# A nanobody against a STAS/SEC14 domain

An arginine stood out from one strand of the target, a positive charge in a site otherwise rich in acidic and aromatic side chains. The target was a bacterial STAS/SEC14 domain-containing protein, and the binder was a 113-residue nanobody. All structures and binding effects described here came from computation, not experiment.

Target sequence: MMKEELVRIDKSKNRIYLYLEGFMDVDRARKLHDAYKEAISQCTPGFTVVTFAEDYKPGTPEVQELLRKMAKMAEHAGCRKVARVVGKTPLGGMQINRIVKSQATYPSRHFATAEEADAYLDSGEDE

Starting nanobody: QVQLVESGGGLVQPGRSLRLSCAASGYISSLYIMAWYRQAPGKQRELVASIWNPDFIDTADSVKGRFTISRDNGKNTVYLQMNSLKPEDTAVYYCNVRGIGYWGQGTQVTVSS

This is the structural model for those sequences.
Amino acid sequence: MMKEELVRIDKSKNRIYLYLEGFMDVDRARKLHDAYKEAISQCTPGFTVVTFAEDYKPGTPEVQELLRKMAKMAEHAGCRKVARVVGKTPLGGMQINRIVKSQATYPSRHFATAEEADAYLDSGEDE
Amino acid sequence: QVQLVESGGGLVQPGRSLRLSCAASGYISSLYIMAWYRQAPGKQRELVASIWNPDFIDTADSVKGRFTISRDNGKNTVYLQMNSLKPEDTAVYYCNVRGIGYWGQGTQVTVSS
Repeated sequence: MMKEELVRIDKSKNRIYLYLEGFMDVDRARKLHDAYKEAISQCTPGFTVVTFAEDYKPGTPEVQELLRKMAKMAEHAGCRKVARVVGKTPLGGMQINRIVKSQATYPSRHFATAEEADAYLDSGEDE
Repeated sequence: QVQLVESGGGLVQPGRSLRLSCAASGYISSLYIMAWYRQAPGKQRELVASIWNPDFIDTADSVKGRFTISRDNGKNTVYLQMNSLKPEDTAVYYCNVRGIGYWGQGTQVTVSS
């Protein structure tokens, strides 16, 4: 069975990997939202998230609202912190941060590489 | 920026096999999802198979049991083993890192007698 949604879970780390593609239409954004909700249900409070946003481009207002709901949903479910992979240019990270920053209080940080993001989440608290 | 280069395509008879390779010019983290797509003339690209790690492999129903994706992170390479090829598999095959805009230029696979 082909998994089209870009959400993966490493249960041993209590961690979700979320992959934001460039432009998303509303239907794809809604499917991503639902897959994230399901992934969260498979984690426990204190879970962490790596968000890949290197190629992210803002969608319609409806798509952006779905991303805000995702951030709020993660906070409500006990997300401890988020690491965003933004590559060497911060554009994608600036866009997603602008969209979601008012929706959640968990710490979030930007990294150039996936390994840096994963290591940040492995290192424990907000250091 | 990493470049992706596909190879291993060609003209083969039905029932034969091909092994496609996609070599990255630099490091691709094992945390990314690697994928093979294909596109026949006049059609949209379609996802053929994807791999996140050995425990998370997805394969399209149309090629399940015949095509196998794998990756060698030490060589920055992803493979598509294509067995029991059919004329319907004729397409340009593209390698992609899902979630970001890294695409190869494609390799042609033609299956015909």

Residues are numbered sequentially along each chain, not by an antibody scheme. Each round altered the parent, meaning the best design up to that point.

In the starting model, the binder's CDR1 lay against target Tyr17, Tyr19, Phe52 and the helix bearing Ala114, Glu115 and Asp118. CDR2 covered the strand carrying that arginine, Arg8, while CDR3 reached target Leu6, Glu21 and Glu54.

## The acidic loops and the Arg8 strand

In round 1, applying Phe56 to Gln, Ile100 to Lys and Gly101 to Asn made predicted binding go up. In CDR2, Phe56 had only grazed target Ile9, whereas Gln56 hydrogen-bonded to its backbone. In CDR3, Ile100 had rested against target Glu54, and Lys100 formed salt bridges with Glu21, Glu54 and Asp55. Asn101 gave up the glycine's faint contact with target Asp55, and binder Trp52 gained contact with target Asp10. A cation plausibly suited the acidic loops better than a hydrocarbon, although no substitution could be credited alone. This design became the parent.

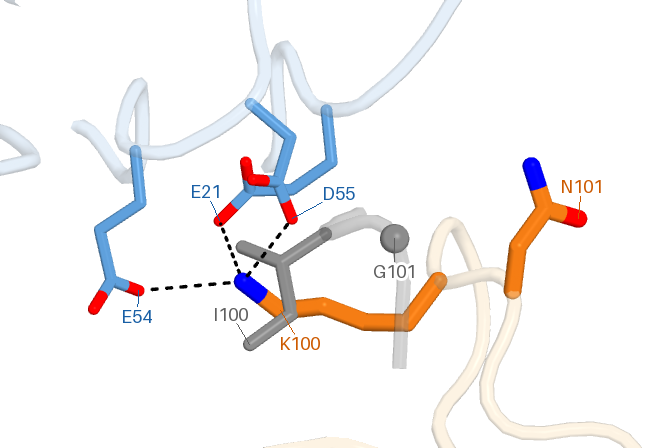
Ile100 to Lys and Gly101 to Asn near target Glu21, Glu54 and Asp55, with old side chains gray, new ones orange and target residues blue. Only one of the repeated predictions is pictured each time, with dashes for its possible hydrogen bonds; the text follows the consensus of the predictions, so the two can differ.

Round 2 combined Trp52 to Phe, Gln56 to Phe and Gly99 to Arg: modelled binding deteriorated sharply versus the parent. Trp52 of CDR2 had lain across target Arg8, Ile9, Asp10 and Tyr17 and hydrogen-bonded to Tyr19, while Gly99 of CDR3 had skimmed Leu6, Glu21 and Gly22. The variant could not be placed reliably, so its contacts were unknown. Neither phenylalanine, however, could supply the side-chain hydrogen bond of the residue it replaced.

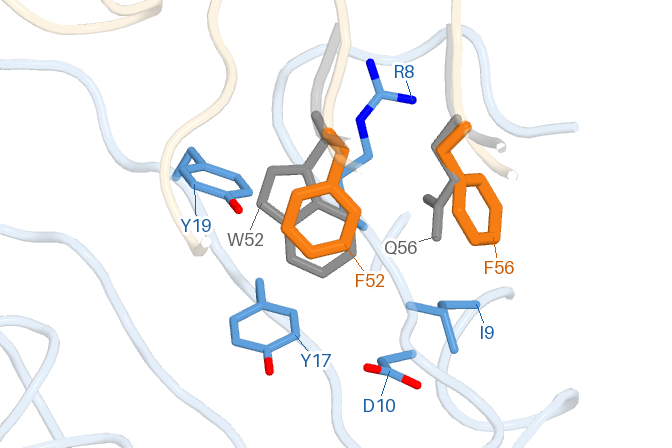
Trp52 to Phe and Gln56 to Phe, with target Arg8, Ile9, Asp10, Tyr17 and Tyr19.

In round 3, Ile33 to Leu, Ser50 to Arg and Thr59 to Asn lowered predicted binding greatly. Leu33 in CDR1 kept the isoleucine's contacts with target Arg8 and Tyr19. In CDR2, Asn59 lost a marginal contact with target Met2, and Arg50, replacing a serine that hardly reached the target, touched Leu6 but brought its charge close to Arg8. Repulsion was therefore a plausible cause. CDR3 contacts also shifted, with Lys100 losing its salt bridge to target Asp55 and Arg98 gaining one to Glu21.

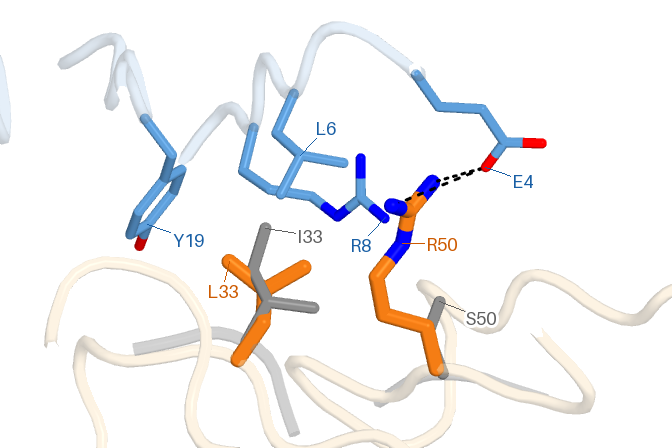
Ile33 to Leu and Ser50 to Arg, with target Glu4, Leu6, Arg8 and Tyr19.

The outcome of round 4, Thr59 to Asn alone, was no real change in computed binding, and the parent was kept. The light touch on target Met2 disappeared, as did a hydrogen bond from binder Arg98 to the backbone of target Glu4. Neither seemed to matter much, which pointed to Leu33, Arg50 or both as the source of the previous loss.

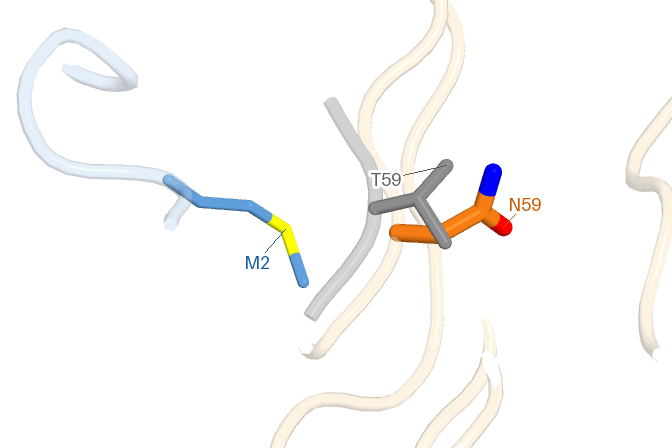
Thr59 to Asn beside target Met2.

When round 5 applied Ile33 to Trp, Asp58 to Tyr and Lys100 to Tyr, predicted binding went far down. No dependable complex emerged. In the parent, Ile33 had fitted against target Arg8 and Tyr19, Asp58 of CDR2 had touched Met2 and paired with Arg8, and Lys100 had engaged the acidic loops. The substitutions removed complementary charges and added bulky rings, and either change could have been costly.

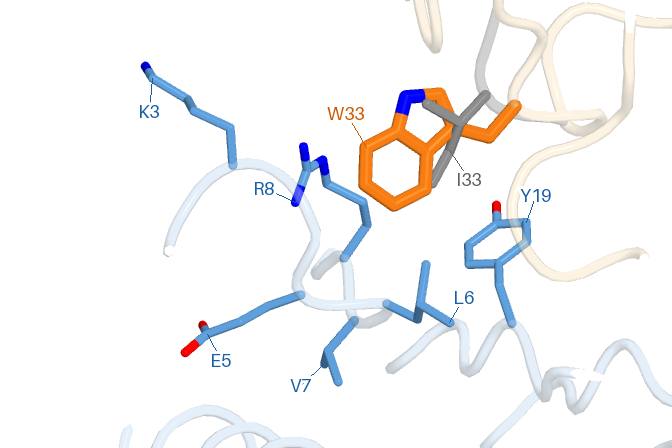
Ile33 to Trp, with target Lys3, Glu5, Leu6, Val7, Arg8 and Tyr19.

## The aromatic patch and its neighbors

Round 6 tested Tyr32 to Met in CDR1: modelled binding fell steeply versus the parent. The tyrosine had leaned on target Phe52 and hydrogen-bonded to Glu54. Methionine kept the Phe52 contact but lost the bond. Hydrophobic contact alone was apparently insufficient, though the substitution did not separate the value of the hydroxyl from that of the rigid ring.

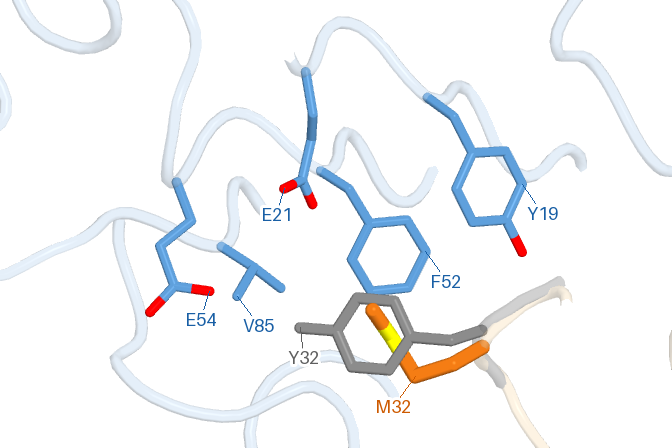
Tyr32 to Met, with target Tyr19, Glu21, Phe52, Glu54 and Val85.

In round 7, Leu31 to Val lowered predicted binding severely. This CDR1 leucine had nestled among target Tyr17, Ala114 and Asp118, with its backbone hydrogen-bonded to Tyr19. The valine variant gave no trustworthy structure of the complex. Being shorter and branched nearer the backbone, valine may have underfilled the space or disturbed the loop.

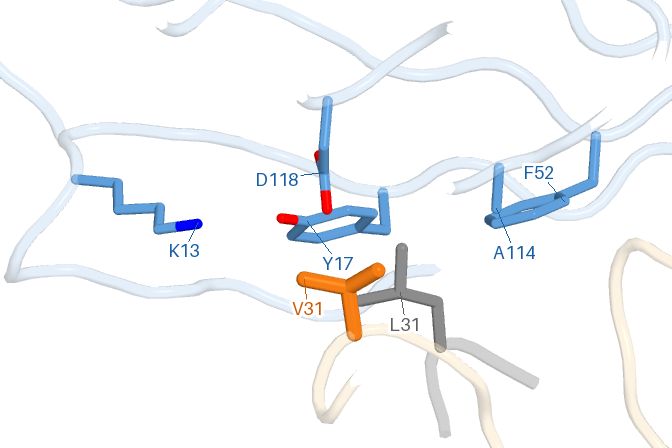
Leu31 to Val, with target Lys13, Tyr17, Phe52, Ala114 and Asp118.

The outcome of Trp52 to Leu, in round 8, was a large loss of computed binding. Leucine still touched target Arg8, but the contacts with Ile9, Asp10 and Tyr17 vanished, along with the hydrogen bond to Tyr19. A compact aliphatic group seemed unable to replace the broad indole and its NH donor.

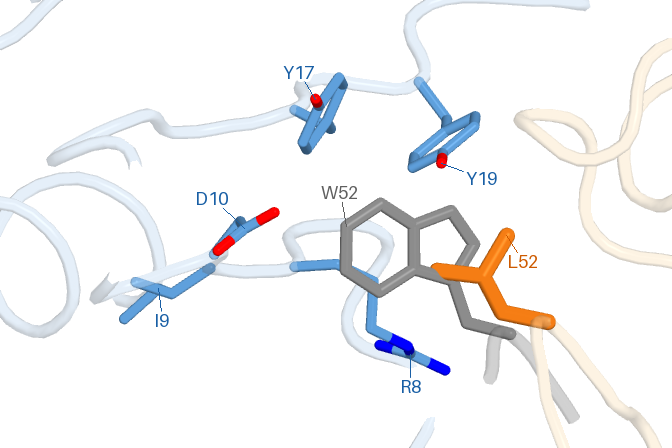
Trp52 to Leu, with target Arg8, Ile9, Asp10, Tyr17 and Tyr19.

With Tyr27 to Arg, Gln56 to Glu and Gly99 to Pro applied in round 9, predicted binding went down. Arg27 in CDR1 exchanged the tyrosine's packing and hydrogen bond with target Glu115 for a salt bridge. Glu56 traded the bond to the target Ile9 backbone for a salt bridge with Lys3, and Pro99 settled against target Tyr19 and Phe52. Elsewhere, binder Asp58 lost its pairing with target Arg8, and binder Arg98 left target Glu4 and Arg8 to pair with Glu21, close to the like charge of Arg28. The new ion pairs apparently failed to repay the rearrangement, but the individual effects remained unresolved.

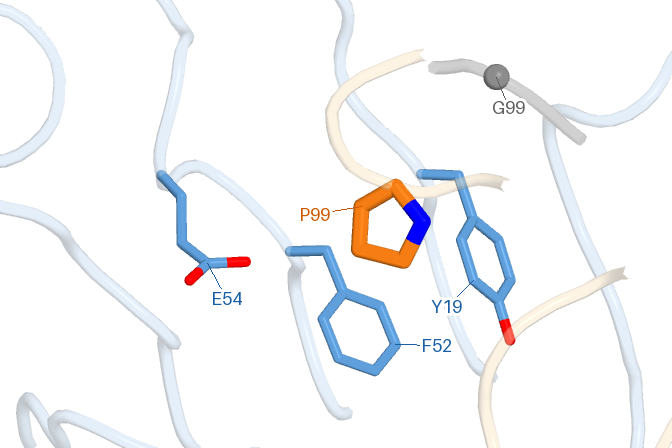
Gly99 to Pro near target Tyr19, Phe52 and Glu54, with the old binder laid onto the new pose.

Round 10 joined Trp52 to Phe, Gln56 to Phe and Asp58 to Asn: modelled binding deteriorated greatly versus the parent. The binder's position was too uncertain to read contacts. These CDR2 substitutions removed the groups that had bonded to target Tyr19 and the Ile9 backbone, as well as the charge opposite Arg8. Asparagine preserved the shape of aspartate but could not form a salt bridge.

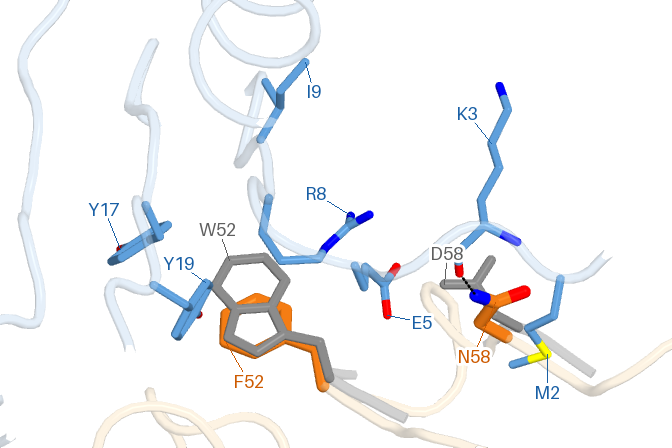
Trp52 to Phe and Asp58 to Asn, with target Met2, Lys3, Glu5, Arg8, Ile9, Tyr17 and Tyr19.

In round 11, Ile33 to Pro, Trp52 to Phe and Gln56 to Phe lowered predicted binding by a wide margin. Pro33 still met target Arg8 and Tyr19. The binder's Phe52 kept target Arg8 and Tyr17 but lost Ile9, Asp10 and the bond to Tyr19, while Phe56 lay against Arg8 instead of bonding to Ile9. Binder Ser50 gained a hydrogen bond to target Arg8, and Arg98 left target Glu4 and Leu6 for Glu21. The lost CDR2 bonds may have contributed, as may proline's constraint on CDR1.

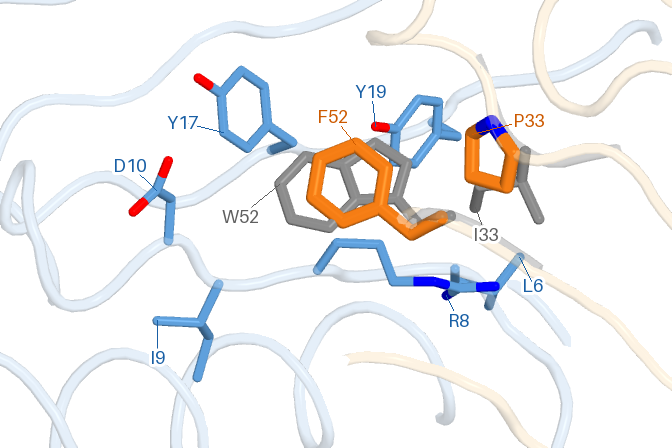
Trp52 to Phe and Ile33 to Pro, with target Leu6, Arg8, Ile9, Asp10, Tyr17 and Tyr19.

The outcome of round 12, with Tyr32 to Arg, Ile33 to Leu and Thr59 to Ser, was a large predicted loss of binding. No reliable placement was found. Arginine might in principle have paired with target Glu54, but it removed the ring that had met target Phe52. Since position 59 had tolerated asparagine, the CDR1 substitutions were the likelier causes.

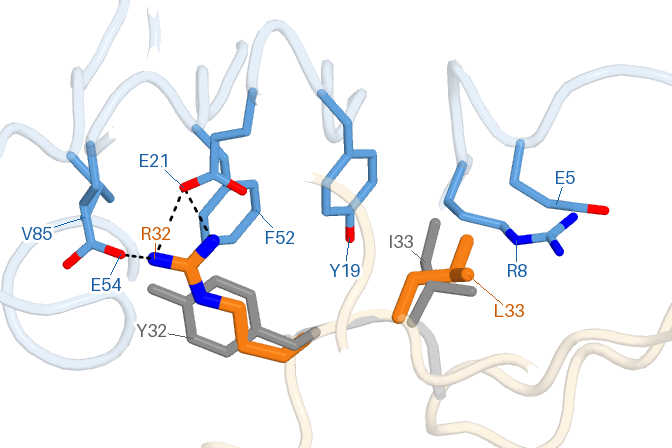
Tyr32 to Arg and Ile33 to Leu, with target Glu5, Arg8, Tyr19, Glu21, Phe52, Glu54 and Val85.

When round 13 introduced Tyr27 to Lys, Leu31 to Ile and Gly99 to Tyr, computed binding dropped heavily. The modelled complex was again too uncertain to interpret. Lysine removed the ring beside target Glu115, and tyrosine added bulk where glycine had skirted Leu6 and Glu21. Isoleucine shared valine's branching near the backbone, consistent with a shape preference at position 31, though it was not tested alone.

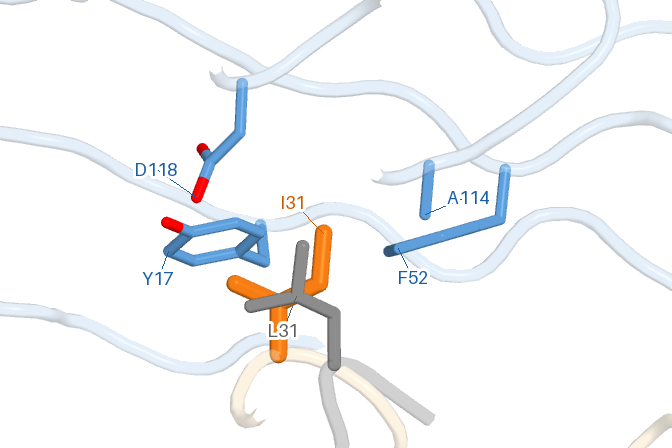
Leu31 to Ile, with target Tyr17, Phe52, Ala114 and Asp118.

Round 14 isolated Trp52 to Phe: predicted binding deteriorated versus the parent, though less than with leucine. The ring retained target Arg8 and Tyr17 but lost Ile9, Asp10 and the hydrogen bond to Tyr19. Binder Arg98 also released the target Glu4 backbone. An aromatic face thus seemed to do part of tryptophan's job. The deeper losses in rounds 2, 10 and 11 probably also involved the accompanying substitutions.

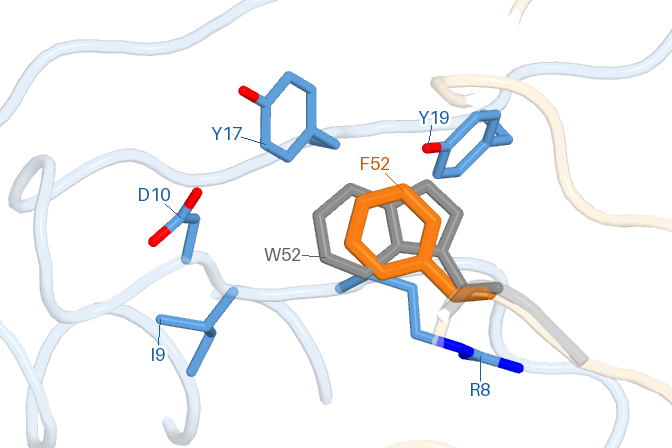
Trp52 to Phe, with target Arg8, Ile9, Asp10, Tyr17 and Tyr19.

## The surface around Tyr19 and Glu54

In round 15, Gly99 to His raised predicted binding. Where glycine had only brushed target Leu6, Glu21 and Gly22, histidine lay against Tyr19 and hydrogen-bonded to Glu54. Its compact polar ring appeared to suit a spot bordered by both aromatic and acidic groups. Arginine, proline and tyrosine had appeared here only in combinations, so their own effects remained unknown. The His99 design became the parent.

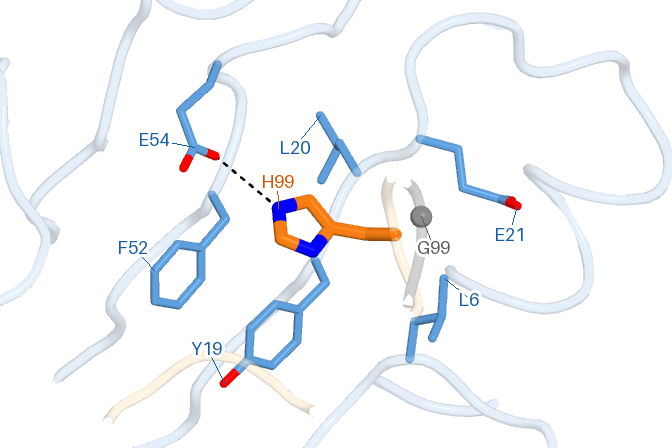
Gly99 to His, with target Leu6, Tyr19, Leu20, Glu21, Phe52 and Glu54.

The outcome of round 16, with Ser29 to Lys, Ile33 to Val and His99 to Asn, was a large loss of modelled binding. No credible arrangement of the complex was obtained. Ser29 of CDR1 had hydrogen-bonded to target Glu115, and lysine was much longer. Valine and asparagine each shrank a side chain that had touched target Tyr19, but the loss could not be assigned to any one change.

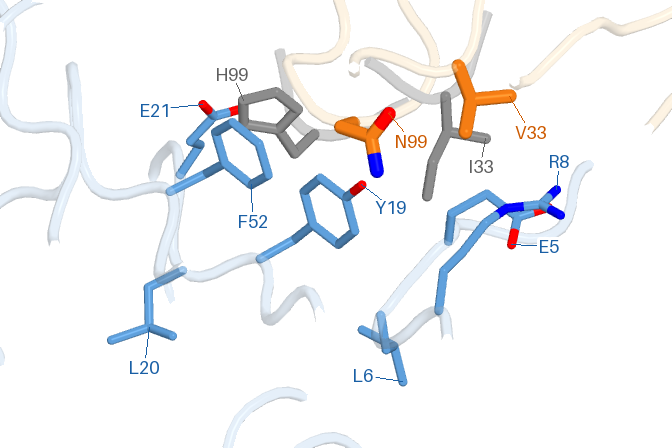
His99 to Asn and Ile33 to Val, with target Glu5, Leu6, Arg8, Tyr19, Leu20, Glu21 and Phe52.

## The complete interface

The best design came from round 15 and carried Phe56 to Gln, Gly99 to His, Ile100 to Lys and Gly101 to Asn. It was predicted to bind far better than the start, with a confidently modelled interface.

Final nanobody: QVQLVESGGGLVQPGRSLRLSCAASGYISSLYIMAWYRQAPGKQRELVASIWNPDQIDTADSVKGRFTISRDNGKNTVYLQMNSLKPEDTAVYYCNVRHKNYWGQGTQVTVSS

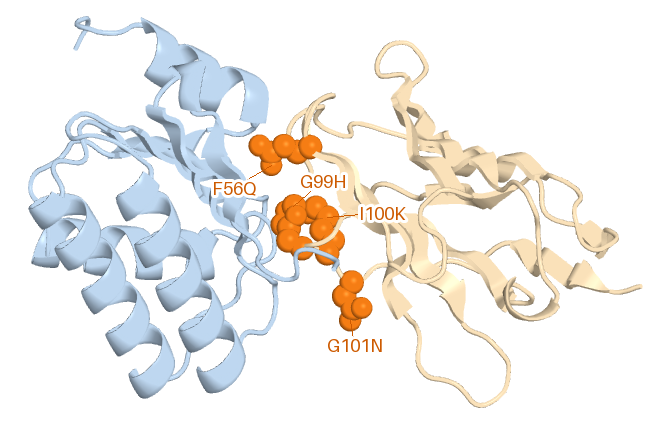
The whole final complex, with the target pale blue, the binder pale orange and side chains that differ from the start as orange spheres.

The predictions favored a binder that covered the target's aromatic residues with closely fitting side chains and supplied hydrogen bonds beside them. Single substitutions gave the clearest support to Leu31 between target Tyr17 and the helix, Tyr32 at target Phe52 and Glu54, Trp52 across the Arg8 strand, and His99 between target Tyr19 and Glu54.

Evidence from combinations also favored a neutral polar Gln56 at the target Ile9 backbone, a positive Lys100 at the acidic loops, and retention of Ile33 against Arg8 and Tyr19. In the final model, Lys100 paired only with target Asp55, and binder Asp58 lay against Met2 and Lys3 without its earlier bridge to Arg8, so individual ion pairs deserved limited trust. Binder Tyr27 and Ser29 continued to hold target Glu115, while position 59 appeared tolerant.

The models argued against shrinking binder positions 31 or 52, giving up the phenol at 32 and, more tentatively, adding further positive charge beside target Arg8.